Researcher: The target is the PINIT domain of the rat E3 SUMO-protein ligase PIAS2.

Target sequence: QPSPPIPPVHPDVQLKTLPFYDVLDVLIKPTSLVQSSIQRFQEKFFIFALTPQQVREICISRDFLPGGRRDYTVQVQLRLCLAETSCPQEDNYPNSLCIKVNGKLFPLPGYAPPPKNGIEQKRPGRPLNITSLVRLSSAVPNQISISWASEIGKNYSMSVYLVRQL

Starting binder: GYEYEEYSPEEVAEFFRRFRRRKEEFLAAYDALMAAGGKDPELLERAKAAAKRLRIALRESDRVDQSSGALPDEDYFEIMDAAAKVAEILRSQ

Predicted complex (target, then binder):
């Protein structure tokens, strides 16, 4: 018998709230990173668009700091977690995570922990501020590519938010 | 461009010195407020003022975290813990 397809959206998955951010909009609702039991490595693509107002809010929120640095207080934030519905989830990365935004590699923050007993360790999960790679135009959608290595018994979810940093 | 500039080790160290100074000032004000029952209006205003100063350093943490000098896990979680208390105080208005 054919198994039912895994739904692309997990409406019951909730992430722990972040204390320093207000969610202004959900650009991509929590969505399963569906994986095949046959293939070890997966790649999935996701699309979101910004409204003209959202583009303006991001652009206006940009501040130019000494040394040529910028700070966006309205940001596009990618979050990854386990696809668990029993409690709010912490940010959590699948194995061998690679993220591209609009075809450009998004480097993960933090450092990979040193191997423990010869076993590679995974970075702790963090919310990912991808704003610098987002096309700030309401005429062009944005694409996120997520690649990862399958893990037996673990399913992950992705979601994208427009947030304001308090 | 802005998203590709890196913080030097000296700039990261200066960020942490400034952040920890602001954190100590805020936690002292926060602890004094809570020791007095959490409702003393003068202590609340002092905690809010200290929280606003720490907020500036907390906003800088995203820029530091995204640069090639990315934060170690213990520093990241220290920042997130402080952020939770700042949000609590600023939202209590």
């Amino acid at each position: 018998q054919p198994s039912p397809p895994i739904p692309p959206v997990h409406p019951d998955v909730q992430l722990k709230t972040l204390p320093f951010y207000d969610v202004l909009d959900v650009l991509i609702k929590p969505t399963s990173l569906v994986q095949s039991s046959i293939q070890r490595f997966q790649e999935k693509f996701f699309i979101f668009a910004l409204t003209p107002q959202q583009v303006r809010e991001i652009c206006i929120s940009r501040d130019f700091l000494p040394g040529g640095r910028r700070d966006y207080t309205v940001q596009v934030q990618l979050r990854l977690c386990l696809a668990e519905t029993s409690c709010p989830q912490e940010d959590n990365y699948p194995n061998s995570l690679c993220i591209k935004v609009n075809g450009k590699l998004f480097p993960l923050p933090g450092y990979a922990p040193p191997p423990k007993n010869g076993i590679e360790q995974k970075r702790p999960g963090r919310p990912l501020n991808i704003t610098s790679l987002v096309r700030l135009s309401s005429a062009v959608p944005n694409q996120i590519s997520i690649s990862w290595a399958s893990e037996i018994g673990k399913n992950y979810s992705m979601s994208v938010y427009l947030v304001r940093q308090l | 461009g802005y998203e590709y500039e890196e913080y030097s080790p000296e700039e990261v160290a200066e960020f942490f010195r400034r952040f920890r100074r602001r954190k100590e000032e805020f936690l002292a004000a926060y602890d004094a407020l809570m020791a007095a029952g959490g409702k003393d209006p003068e202590l609340l205003e002092r905690a809010k003022a200290a929280a606003k100063r720490l907020r500036i350093a907390l906003r800088e943490s995203d820029r530091v975290d995204q640069s090639s000098g990315a934060l170690p896990d213990e520093d990241y979680f220290e920042i997130m813990d402080a952020a939770a208390k700042v949000a609590e105080i600023l939202r209590s208005q």

Modeller: All structures and binding changes discussed here are computed predictions, not experimental observations.

Researcher: The first round pairs Y2F with A84E. Binder Tyr2, in the opening loop, touches target Gly68 and Arg70, while binder Ala84, in helix 3, touches target Pro19. Would these mutations make the binder hold more firmly?

Modeller: No, less firmly in the prediction, so the starting design remains the reference, our best so far. The pose is too uncertain to explain the loss.

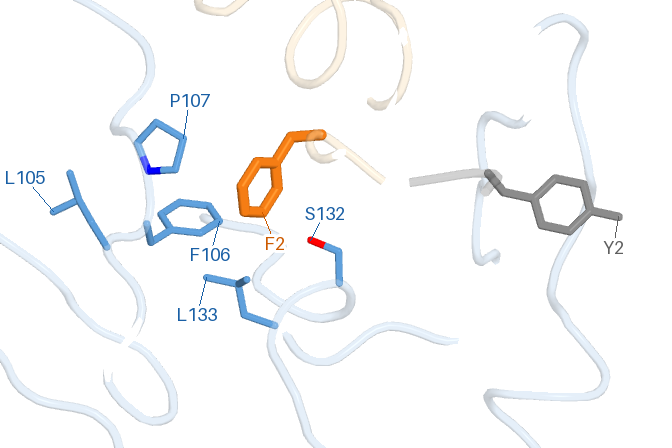
Y2F with target Leu105, Phe106, Pro107, Ser132 and Leu133, showing the old side chain in gray, the new in orange and the target in blue. Only one of the repeated predictions is pictured each time, with dashes for its possible hydrogen bonds; the discussion ignores those that don't recur across predictions.

Researcher: Binder Phe16, in helix 1, has no stable target contact. Binder Arg63, in helix 2, touches target Leu65 and Arg70 and salt-bridges to Asp71. Is F16M with R63Q an improvement?

Modeller: No, predicted binding is on par, and the reference stays. No reliable pose emerges, but the tie suggests that this arginine is dispensable.

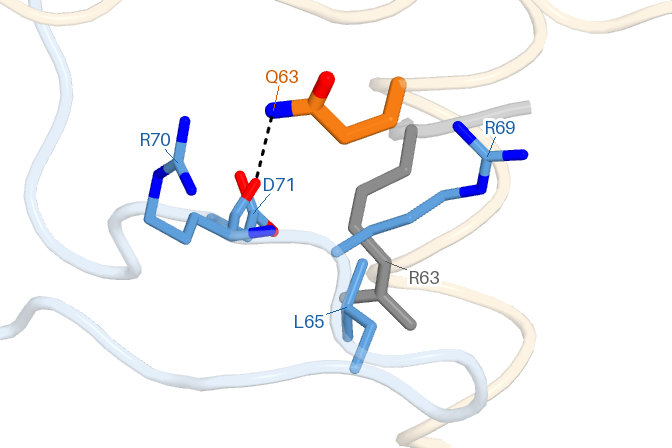
R63Q with target Leu65, Arg69, Arg70 and Asp71.

Researcher: Target Arg126 hydrogen-bonds to the loop backbone of binder Leu71 and rests against binder Tyr76 in helix 3. True or false: L71S with Y76M would favor binding.

Modeller: False; the pair is predicted to disfavor it. The new contacts are uncertain, though either mutation might disturb the seat for Arg126.

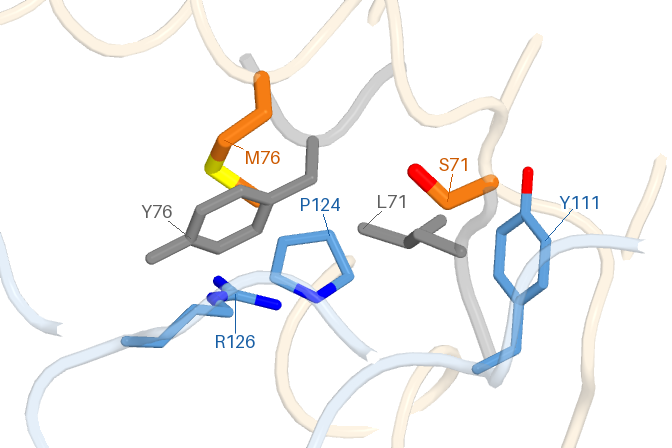
L71S and Y76M with target Tyr111, Pro124 and Arg126.

Researcher: Consider Y76I alone, replacing that ring beside target Arg126. Does it raise, lower or preserve binding?

Modeller: It lowers predicted binding, with no dependable pose. A flat ring may support arginine's guanidinium group better than isoleucine or methionine can.

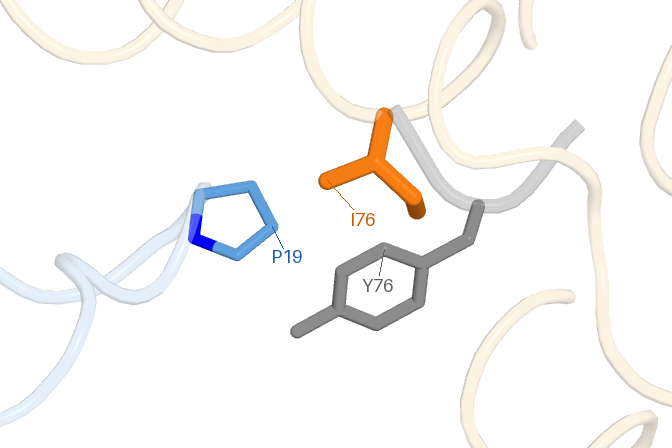
Y76I with target Pro19.

Researcher: In binder helix 2, Asp62 hydrogen-bonds to target Tyr21, Gln75 and Gln165, and binder Asp65 salt-bridges to target Arg126. Tell me whether D62F with D65L raises, lowers or preserves binding.

Modeller: It lowers computed binding, and the pose is unresolved. Hydrophobic side chains cannot supply those polar bonds, a plausible cause, though neither mutation is isolated.

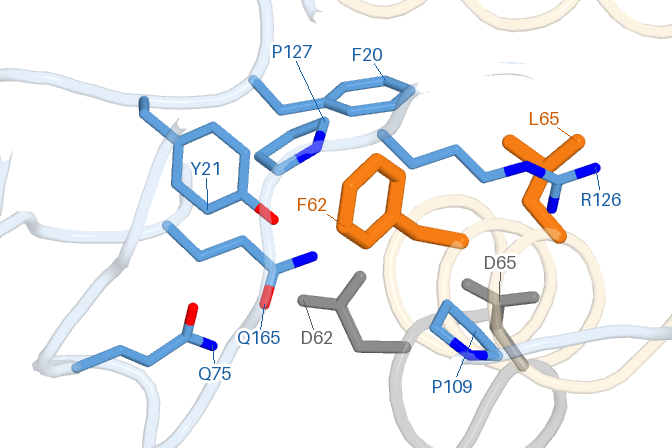
D62F and D65L with target residues including Tyr21, Gln75, Arg126 and Gln165.

Researcher: Binder Arg63 lies against target Leu65, Arg70 and Asp71, while binder Phe77, in helix 3, has no lasting target contact. True or false: R63H with F77E strengthens binding.

Modeller: True, predicted binding improves greatly, and this becomes the reference. His63 touches target Leu65 and hydrogen-bonds to Asp71. Binder Ile56 and Glu60 now reach target Pro66 and Leu65 respectively, and binder Arg59 salt-bridges to target Asp63. A compact, mostly neutral histidine may suit a site near target Arg69 and Arg70. Glu77 makes no stable contact but could still contribute.

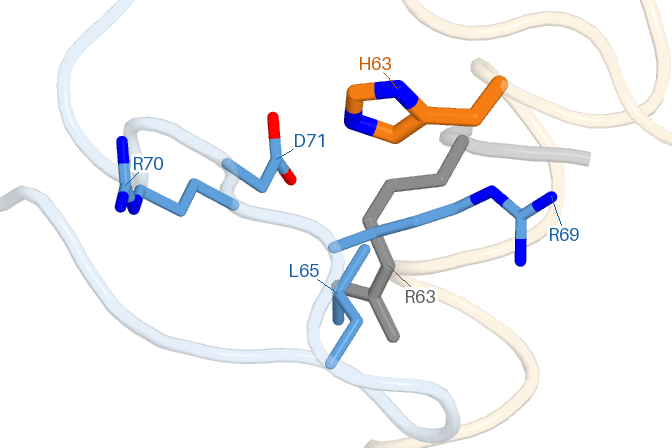
R63H with target Leu65, Arg69, Arg70 and Asp71.

Researcher: Binder Ala83, in helix 3, sits against target Phe20. With A83T, would the binder hold more firmly?

Modeller: Yes, more firmly as modelled, so Thr83 joins the reference. It still meets Phe20. Binder Arg59 and Arg91 gain hydrogen bonds to the backbones of target Leu166 and Tyr21 respectively, while binder Ala84 leaves target Pro19. The added bulk may adjust how the helices sit.

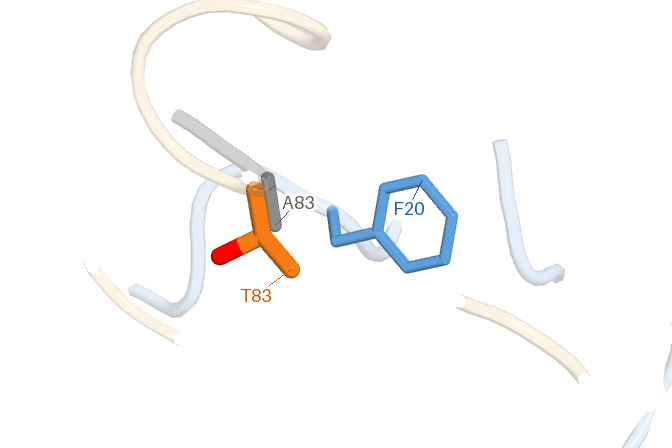
A83T with target Phe20.

Researcher: Binder Ala57, in helix 2, lacks a stable target contact, and Thr83 touches target Phe20. Is A57S with T83A an improvement over the reference?

Modeller: No, it is a large predicted step backward. Ser57 finds no steady partner, and Ala83 touches target Pro19 and Phe20. The binder shifts, and its Arg59 loses target Phe20 and the bond to Leu166. That may explain the drop, but neither mutation alone can be blamed.

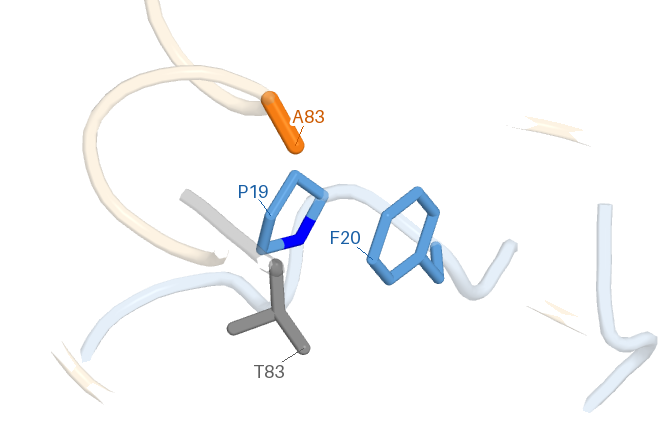
T83A with target Pro19 and Phe20.

Researcher: Binder Glu60, in helix 2, leans on target Leu65. True or false: relative to the reference, E60Y would favor binding.

Modeller: Probably false; the prediction leans toward weaker binding. Tyr60 spans target Asp63 through Pro66, hydrogen-bonding to Asp63 and the Phe64 backbone. However, binder His63 and Arg91 each lose a hydrogen bond, so accommodating the ring may cost more than it gains.

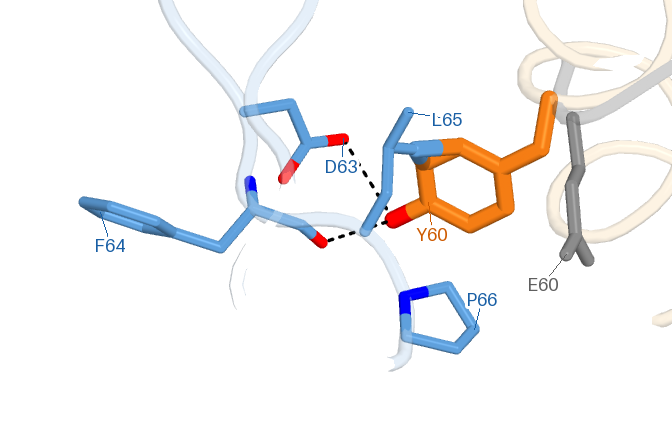
E60Y with target Asp63, Phe64, Leu65 and Pro66.

Researcher: Consider R59Q. Binder Arg59, in helix 2, touches target Phe20 and Gln165 and hydrogen-bonds to the Leu166 backbone. Does the mutation raise, lower or preserve binding?

Modeller: It sharply lowers predicted binding and leaves no trustworthy pose. Shorter, uncharged glutamine probably cannot combine arginine's packing with its reach to that backbone.

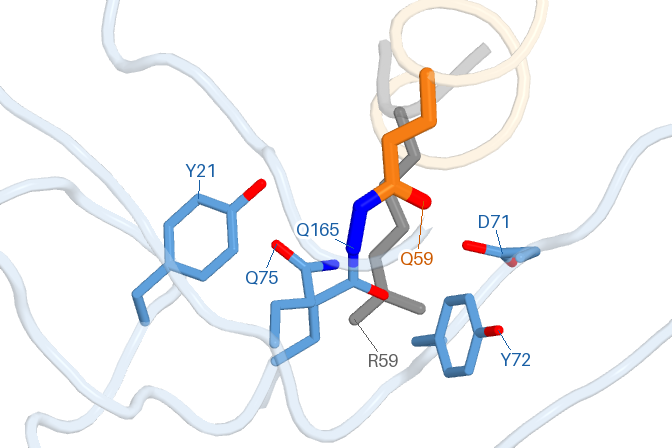
R59Q with target Tyr21, Asp71, Tyr72, Gln75 and Gln165.

Researcher: Binder Leu90, in helix 3, contacts target Leu166. Tell me whether L90F raises, lowers or preserves binding.

Modeller: It preserves computed binding, so the reference keeps leucine. Phe90 also meets Leu166, suggesting that either hydrophobic side chain serves. Extra contacts at the binder's N-terminus bring no evident benefit.

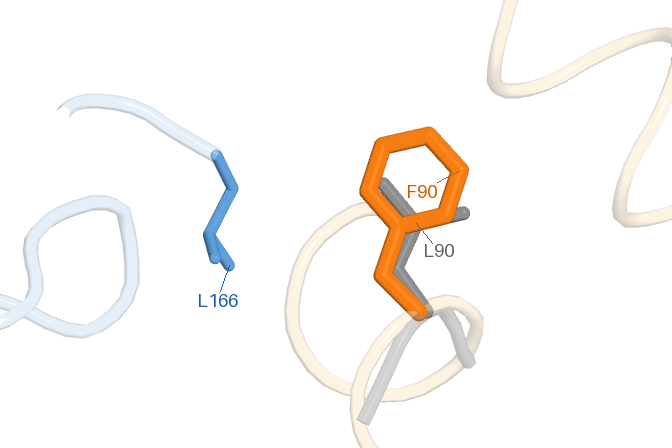
L90F with target Leu166.

Researcher: Binder Asp65 touches target Pro109 and pairs with Arg126. Binder Arg91, in helix 3, salt-bridges to target Asp22, touches Leu166 and hydrogen-bonds to the Pro19 and Tyr21 backbones. True or false: D65L with R91L strengthens binding.

Modeller: False; predicted binding gets much weaker. Leu65 stays against target Pro109 and Arg126 and adds a backbone bond to Gly110, while binder Leu91 meets target Pro19 and Phe20. The binder moves, pulling its Leu58 and Arg59 off Phe20. Nonpolar contact apparently cannot replace the lost salt bridges and hydrogen bonds.

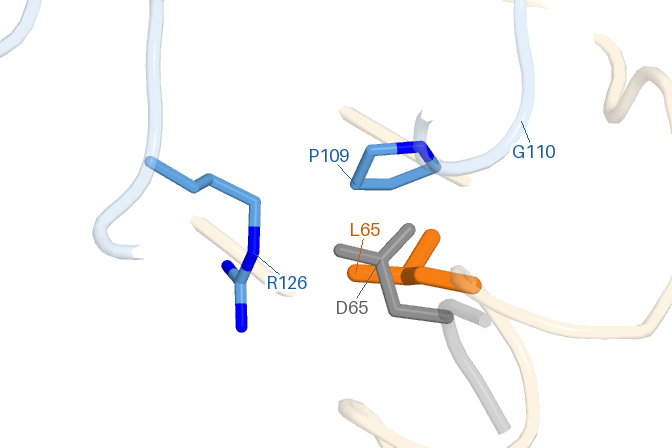
D65L with target Pro109, Gly110 and Arg126.

Researcher: If R91Y alone replaces that arginine, with its bonds to target Pro19, Tyr21 and Asp22, does the binder hold more firmly?

Modeller: No, far less firmly in the prediction. Tyr91 bonds to the target's Pro19 backbone and touches Phe20, but the links to Tyr21 and Asp22 vanish. Binder Leu58 and Arg59 again leave Phe20 as the pose changes. Arginine's charge and branching hydrogen bonds likely anchor this end.

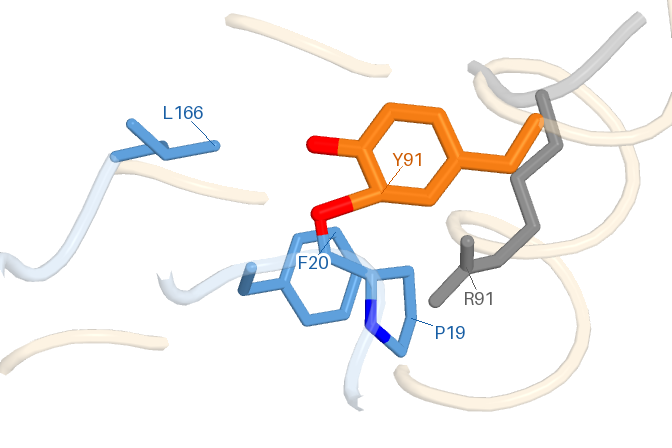
R91Y with target Pro19, Phe20 and Leu166.

Researcher: Binder Gln66, in helix 2, hydrogen-bonds to the backbone of target Pro107. Is Q66T an improvement?

Modeller: No, it is predicted to be on par, and the reference stays. Thr66 only grazes target Pro109, so the lost bond seems unimportant, or is offset by gains such as binder Glu3 pairing with target Arg70.

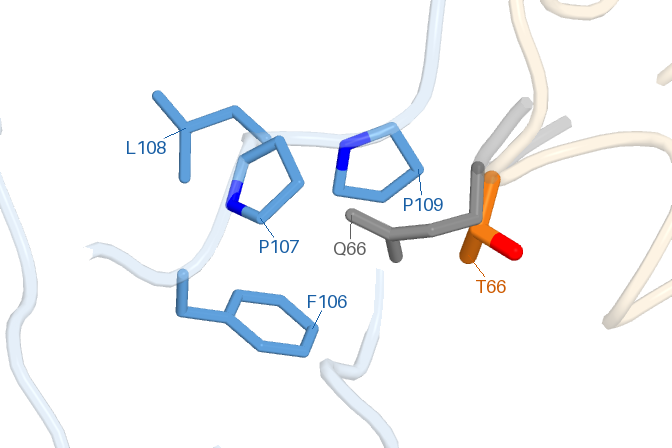
Q66T with target Phe106, Pro107, Leu108 and Pro109.

Researcher: True or false: Q66Y, replacing the same partner of target Pro107, would favor binding.

Modeller: False; modelled binding is essentially unaffected, so glutamine stays. Tyr66 keeps the backbone bond and lies along target Pro107 through Pro109, while binder His63 loses its bond to target Asp71. Position 66 appears tolerant of quite different side chains.

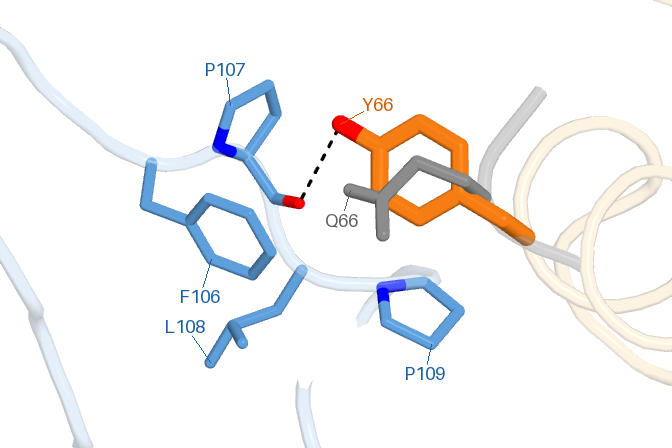
Q66Y with target Phe106, Pro107, Leu108 and Pro109.

Researcher: Consider Y2F with H63R. Binder Tyr2 now touches target Arg70 and Tyr72, and binder His63 meets target Leu65 and Asp71. Does the pair raise, lower or preserve binding?

Modeller: It greatly lowers predicted binding. Phe2 touches target Arg70 and Ser132. Binder Arg63 bonds to the target's Arg70 backbone but sits near its positive Arg69, and binder Arg59 loses target Phe20. Charge repulsion is plausible, although Y2F also appears in an earlier losing pair and may share responsibility.

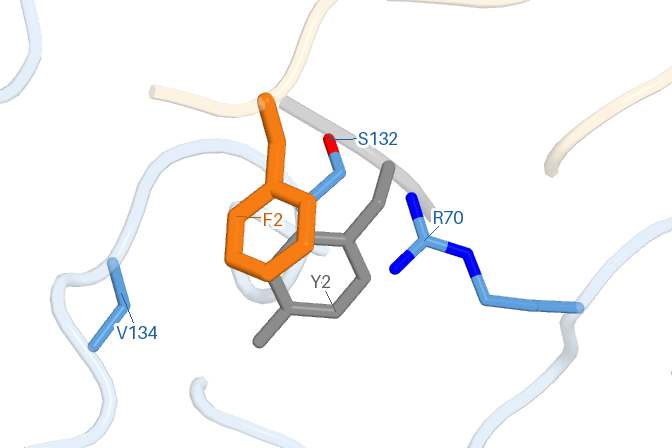
Y2F with target Arg70, Ser132 and Val134.

Researcher: Binder Leu33 and Leu44, in helices 1 and 2, have no persistent target contacts. Tell me whether L33F with L44F raises, lowers or preserves binding.

Modeller: It raises computed binding slightly, and both enter the reference. Neither ring settles against the target, though binder Asp62 gains a hydrogen bond to target Gln75 and binder Gln66 meets target Phe106. Altered packing within the binder might be responsible.

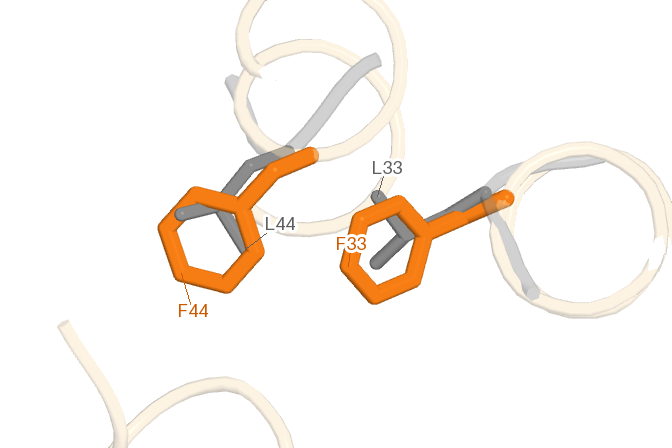
L33F and L44F, with no target residue near enough to draw.

Researcher: Binder Thr83 still rests on target Phe20. True or false: T83A alone strengthens binding.

Modeller: True, predicted binding improves slightly, making this the reference. Ala83 keeps the Phe20 contact. The contacts do not explain why threonine wins earlier and alanine wins here; the preference may depend on the surrounding sequence.

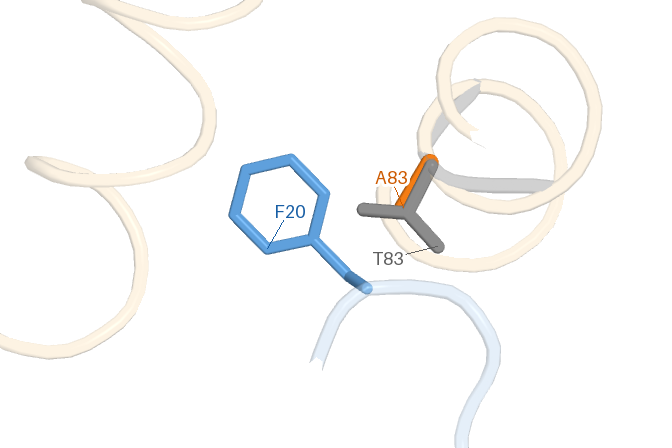
T83A with target Phe20.

Researcher: Which design is best overall?

Modeller: This reference, carrying L33F, L44F, R63H and F77E. It has a confidently modelled interface and is predicted to bind far better than the start.

Final binder: GYEYEEYSPEEVAEFFRRFRRRKEEFLAAYDAFMAAGGKDPELFERAKAAAKRLRIALRESDHVDQSSGALPDEDYEEIMDAAAKVAEILRSQ

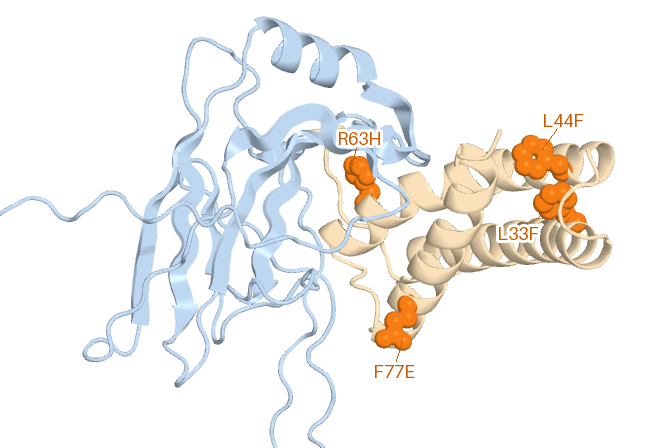
The final complex, with the target pale blue, the binder pale orange and side chains that differ from the start as orange spheres.

Researcher: What does this target want from a binder?

Modeller: The predictions favor arginines at binder positions 59 and 91. The first lies against target Phe20 and bonds to the Leu166 backbone; the second pairs with target Asp22 and bonds to the nearby backbone. Binder Leu58 and a small residue at 83 also cover target Phe20, and every large predicted loss with a defined pose separates binder Arg59 from that ring.

Around target Arg126, the favored design keeps binder Asp65 and Asp73 for salt bridges, the Leu71 backbone for a hydrogen bond and aromatic Tyr76 for packing. It also keeps polar Asp62, now bonded to target Asn129, and binder His63 beside target Leu65, although histidine's gain comes together with Glu77. Binder positions 66 and 90 tolerate the replacements tried.

The predictions argue against replacing either anchoring arginine or making Tyr76 aliphatic. Paired mutations also caution against hydrophobic residues at binder positions 62 and 65, and against arginine at 63 near target Arg69. Added contact from a larger ring is not enough by itself to improve predicted binding.